Student: The target is an archaeal thiamine-binding protein domain-containing protein: MTVVALLSVAPVIEDSMADEVAKAVDALEAYDVTYETNPMGTVIEAETTDELFAAAQAAHDAVDADRVSTVLKIDDKRTRDVDAAEKVSAVEEQLGRPARNREM

The starting minibinder is: GERWSPAFAPDDWDLTIEFFLDSERGIYRLAFYFMRADGTIDRFEVEVPRDRVQEVLNAAQEVARSGKPEDRDAFVEKYLAEANQ

Backbone model:
């Protein structure tokens, strides 16, 4: 069973957020989740929403700022067990090609 | 074919939950957006102390998993009543 989520932790500060975001991402290590950070946030896979919520709260609490804005979007498909890679593959199947237009 | 096809048994559907944590004044503000496959969005917001955040998140998730409006209404009534104490 896999719950997929996108986590965005944003301290409300004028300077670079990178140090504080790094603390949030590092906090995820204490939890039984798999994650990958991207330019817009961090994709998380967890076996349960209990673990996911605990991880998200820990990431939020790890940031040292007076105000922290945290958004967690959860995709909990109870009718099928779909991980993050399968979600991308489903879109690519409909497109008939990779869902990207850049080569690296 | 539907691009983001929901489950189509009467009580089966895909569910997306978005919530927002905002810690200020030692109180966490949680806002929930229950998005159904048909695009309907049910939104509500509660303020809770830190030690109750996990409880409220789990309760909201159970409402989302049930998909029943009466469960959502009971959840909202419970936490709105407690917030007004």
């Amino acid at each position: 069973m896999t719950v997929v989520a996108l986590l965005s932790v944003a301290p409300v500060i004028e300077d670079s957020m990178a140090d504080e975001v790094a603390k949030a991402v590092d906090a995820l290590e204490a939890y039984d989740v798999t994650y990958e950070t991207n330019p817009m946030g961090t994709v998380i896979e967890a076996e349960t929403t209990d673990e996911l919520f605990a991880a998200a709260q820990a990431a939020h609490d790890a940031v040292d700022a007076d105000r922290v804005s945290t958004v967690l979007k959860i995709d909990d498909k109870r009718t099928r067990d779909v991980d993050a890679a399968e979600k991308v593959s489903a879109v690519e199947e409909q497109l008939g090609r990779p869902a990207r237009n850049r080569e690296m | 074919g539907e691009r983001w096809s929901p489950a189509f048994a009467p009580d089966d559907w895909d569910l997306t939950i978005e919530f927002f944590l905002d810690s200020e004044r030692g109180i966490y503000r949680l806002a929930f957006y229950f998005m159904r496959a048909d695009g309907t969005i049910d939104r509500f917001e509660v303020e809770v102390p830190r030690d109750r955040v996990q409880e409220v998140l789990n309760a909201a998730q159970e409402v989302a998993r049930s998909g029943k409006p009466e469960d959502r209404d009971a959840f909202v009534e419970k936490y709105l009543a407690e917030a007004n104490q």

Tutor: Every structure and binding effect here is a computed prediction, not a measurement.

Student: What does Q54→N + N58→A do in the binder's second helix?

Tutor: The pair is disfavored by the calculation. Q54 rests against target F53, while N58 only grazes target D50 and F53. The edited binder has no reliable pose, so its contacts cannot tell us why.

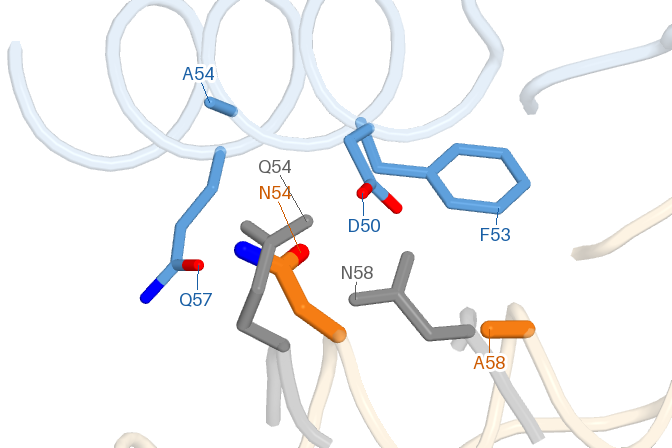
Q54→N + N58→A near target D50, F53, A54 and Q57, with old side chains gray, new ones orange and target residues blue. Here and below, any dashes link polar atoms that lie close in one sampled model; the discussion ignores those that don't recur across predictions.

Student: And D14→E + F20→Y?

Tutor: Predicted binding is about unchanged. Loop residue 14 switches its salt bridge from target K77 to K73, and binder D11 picks up K77. Position 20, on the first strand, stops packing against target S69. The gains and losses may cancel.

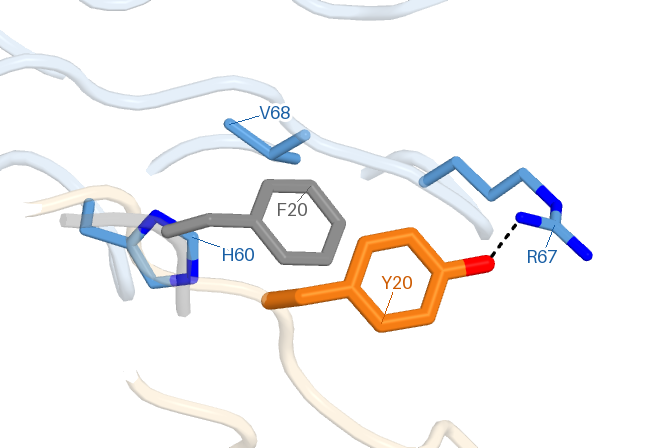
F20→Y near target H60, R67 and V68, with the old binder overlaid on the new pose.

Student: What about L21→S on that strand?

Tutor: It is predicted to strengthen binding, and becomes the parent. Leucine packs against target H60 and T70, pairing its backbone with T70. Serine hydrogen-bonds to H60 and pairs with target V68 instead. The strand shifts register by two residues, bringing binder I17 against target F53 and pairing binder S23 with target D66. A small polar side chain seems to suit this alignment.

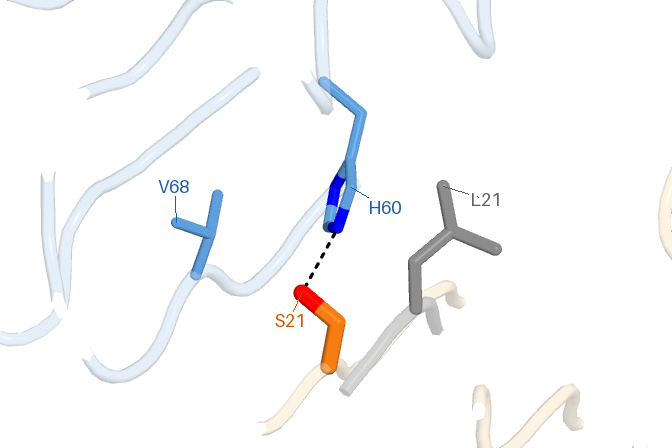
L21→S near target H60 and V68, with the old binder overlaid on the new pose.

Student: Then S21→I?

Tutor: That is predicted to weaken binding. Isoleucine still touches target H60 but loses the hydrogen bond to it and the pairing with target V68. Binder I17 also leaves target F53. This supports a role for serine's hydroxyl or small size.

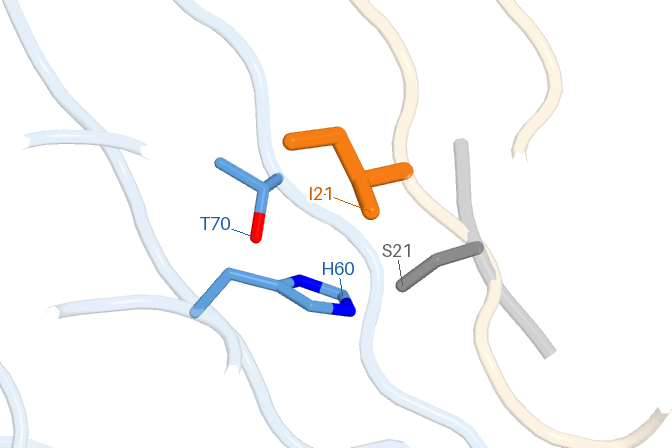
S21→I beside target H60 and T70.

Student: How does F20→E fare?

Tutor: It is computed to be neutral, so the parent stays. Packing on target S69 gives way to a salt bridge with target R67, apparently an even trade.

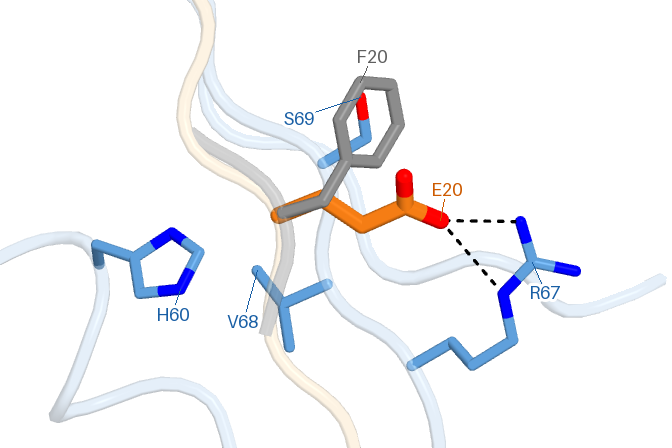
F20→E near target H60, R67, V68 and S69.

Student: What happens with I17→F?

Tutor: It is computed to be unfavorable. Isoleucine packs on target F53 and I74 and pairs its backbone with target L72. Phenylalanine keeps only a packing contact, with L72. The ring is probably too bulky for this hydrophobic patch.

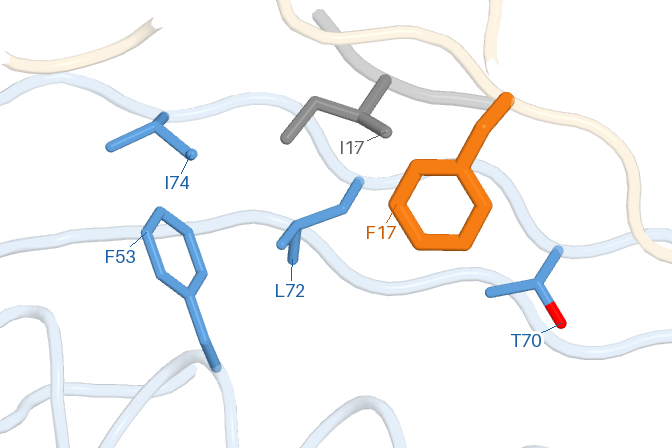
I17→F among target F53, T70, L72 and I74.

Student: And L15→V + E18→Q?

Tutor: This binder is predicted to bind more weakly. L15, in the loop before the strand, packs and pairs with target I74, which valine hardly reaches. Q18 gains a hydrogen bond to target S69. Losing I74 may outweigh that, though this round cannot separate the edits.

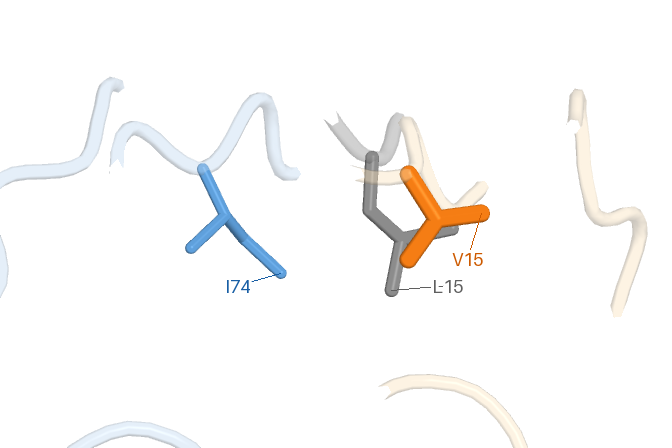
L15→V beside target I74.

Student: What about F20→D + N58→S?

Tutor: Together they are predicted to be harmless, without displacing the parent. D20 swaps packing on target S69 for a salt bridge to target R67, and S58 hydrogen-bonds to target D50. New polar contacts need not bring a net gain, perhaps because water already satisfies those groups.

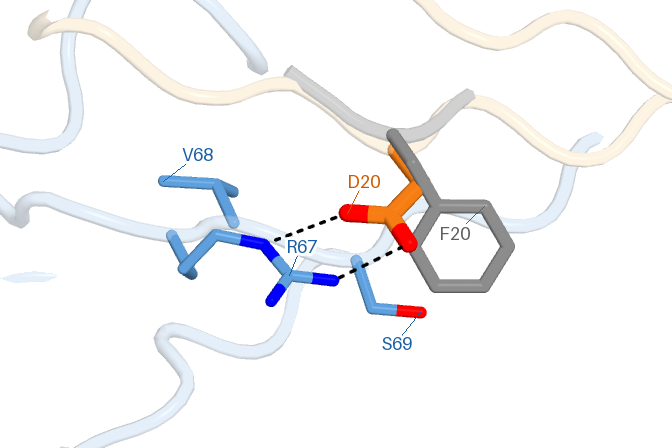
F20→D near target R67, V68 and S69.

Student: How about F19→L + S23→R?

Tutor: The calculation favors it, and both edits carry forward. L19 keeps the packing on target H60 and the backbone pairing with target T70, though it no longer packs on T70. At loop position 23, arginine keeps serine's pairing with target D66 and adds salt bridges to target D64 and D66, plus packing on target A65. Matching that acidic loop is a plausible reason, but neither edit is isolated here.

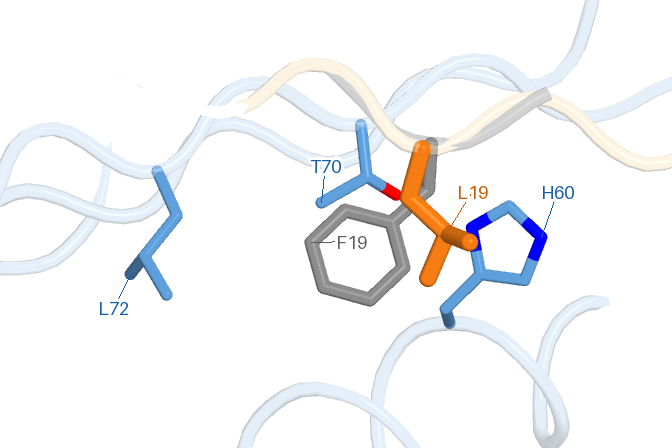
F19→L near target H60, T70 and L72.

Student: And L19→Y + D22→N?

Tutor: They are predicted to be harmful. Tyrosine packs on target T70 instead of H60, and N22 loses aspartate's close contact with target R67. Binder Q54 also lets go of target F53 and A54. The larger ring may displace the binder's helix, or the lost charge may matter.

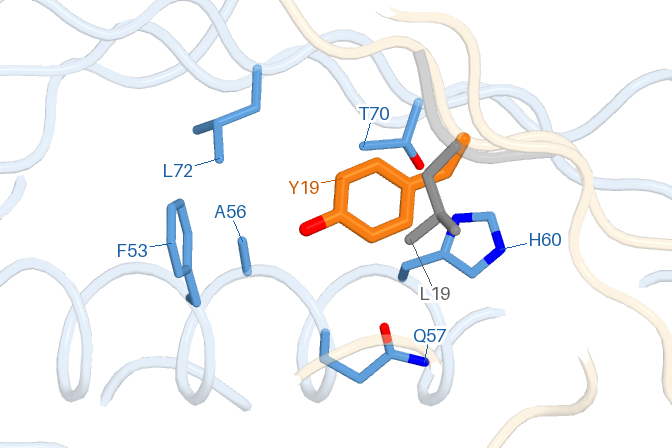
L19→Y among target F53, Q57, H60, T70 and L72.

Student: What does W13→T do in the first helix?

Tutor: Computed binding stays about level, and the parent is kept. A backbone hydrogen bond to target D76 is replaced by packing on target K73, suggesting the large ring contributes little here.

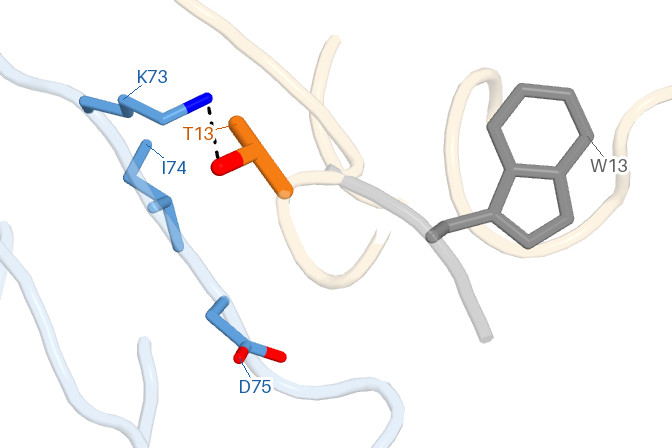
W13→T near target K73, I74 and D75, with the old binder overlaid on the new pose.

Student: And S21→L + Q61→L?

Tutor: The pair is predicted to weaken binding greatly. L21 still pairs with target V68 but loses the hydrogen bond to target H60. In the second helix, L61 still packs on target T49 and F53 but loses the hydrogen bond to target D76. Binder L15 and L19 also lose their packing. Both sites may need polar groups, though each edit's share is unknown.

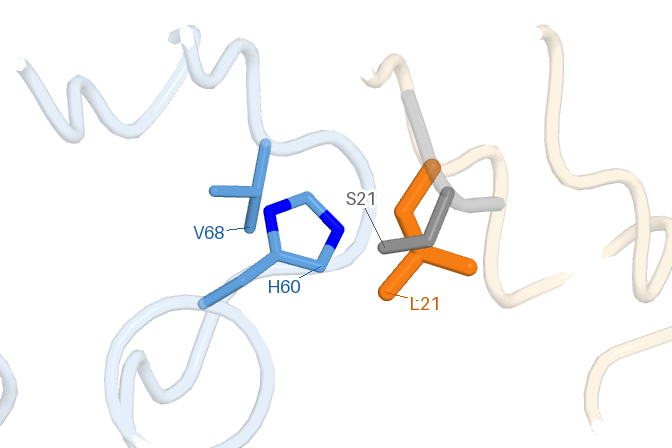
S21→L beside target H60 and V68.

Student: What about L15→R + N58→A?

Tutor: This design is predicted to bind more tightly and becomes the parent. Arginine keeps leucine's packing and pairing with target I74, presumably helped by its long hydrocarbon stem, despite sitting near the positive target K77. A58 gives up most contact with target F53. Meanwhile, binder D12 moves from K77 to a salt bridge with target K73, and binder R65 hydrogen-bonds to target T49. The gain may be indirect, and neither edit can take sole credit.

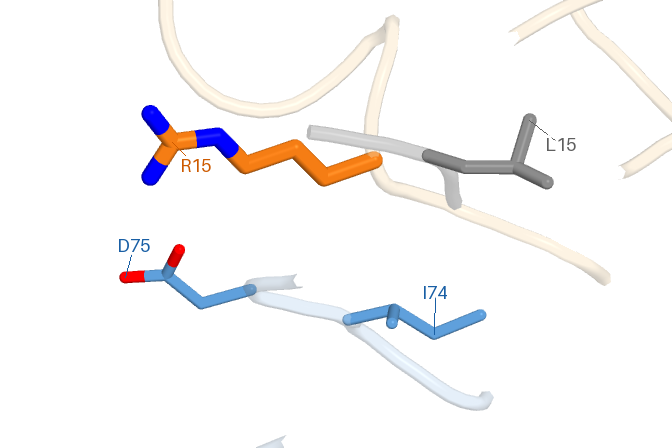
L15→R beside target I74 and D75.

Student: What if W13→T + F20→E are combined?

Tutor: The combination is disfavored by the calculation, although each was neutral on an earlier parent. Position 13 now has no lasting target contact with either residue. F20 packs on target R67 and S69, whereas glutamate only brushes them and forms no salt bridge. Binder D22 loses its packing on R67 too. Tolerance for an edit seems to depend on the parent.

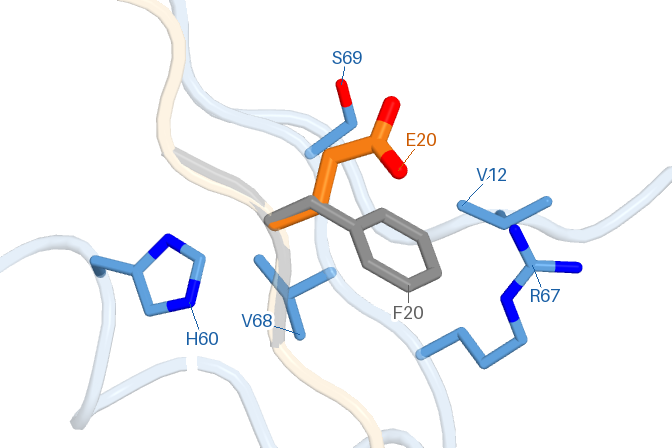
F20→E near target H60, R67, V68 and S69.

Student: And F20→A + R23→S?

Tutor: That is computed to be unfavorable. Alanine loses the ring's packing on target R67 and S69. Serine stays paired with target D66 but gives up the salt bridges to target D64 and D66. Either loss could contribute.

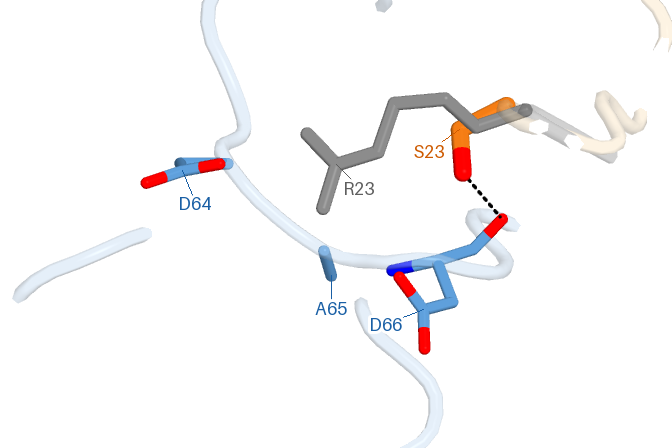
R23→S beside target D64, A65 and D66.

Student: How does R23→N do by itself?

Tutor: It is predicted to bind more weakly. Asparagine hydrogen-bonds to the backbone of target A65 and D66, but both salt bridges disappear, and binder E24 comes close to the like-charged D66. This single edit suggests that arginine's charge and reach matter.

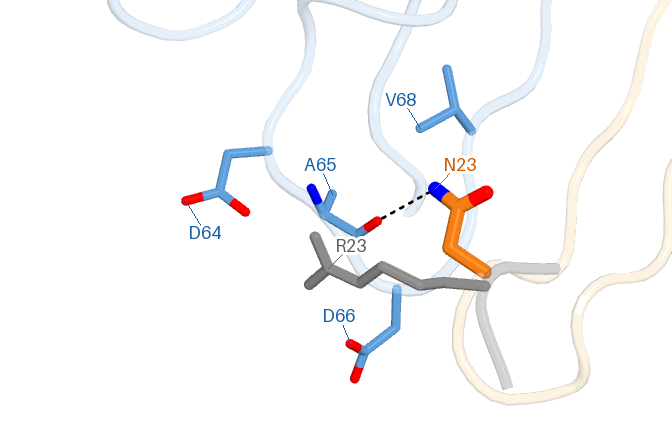
R23→N near target D64, A65, D66 and V68.

Student: What about Y28→F + Q61→T?

Tutor: The pair is predicted to be harmful. On the second strand, F28 lacks the hydroxyl that bonds to target D61, and packs on target H60 instead. The shorter T61 keeps target T49 but loses target F53 and D76. Each edit removes a hydrogen bond to an aspartate, so both may be costly.

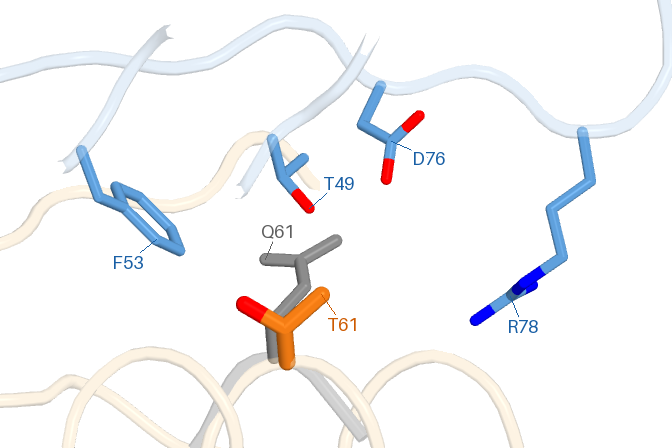
Q61→T near target T49, F53, D76 and R78.

Student: Which design comes out best overall?

Tutor: The one carrying L15→R + F19→L + L21→S + S23→R + N58→A. It has a confidently modelled interface and is predicted to bind far more tightly than the start: GERWSPAFAPDDWDRTIELFSDRERGIYRLAFYFMRADGTIDRFEVEVPRDRVQEVLAAAQEVARSGKPEDRDAFVEKYLAEANQ

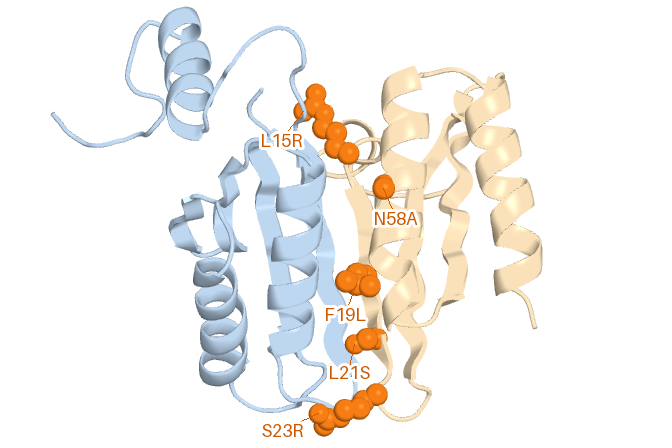
The final complex, with the target pale blue, the binder pale orange and side chains that differ from the start as orange spheres.

Student: So what does this target want from a binder?

Tutor: The predictions favor strand pairing, with binder positions 15, 17, 19, 21 and 23 facing target I74, L72, T70, V68 and D66. They favor a long side chain at 15, aliphatic ones at 17 and 19, serine at 21 for target H60, and arginine at 23 for target D64 and D66. Position 20 tolerates acids on an earlier parent, but the best design keeps phenylalanine.

Around the strand, binder Q54, L57 and Q61 cover target F53. Binder Y28 and R50 meet target D61, while binder Q61 and R65 meet target D76. Several of these are never edited alone, so their importance is inferred.

The calculations argue against a ring at 17, bulky hydrophobic residues at 21 and short neutral ones at 23. Less certainly, they also disfavor valine at 15, tyrosine at 19 and removing the hydrogen-bonding groups at 28 and 61.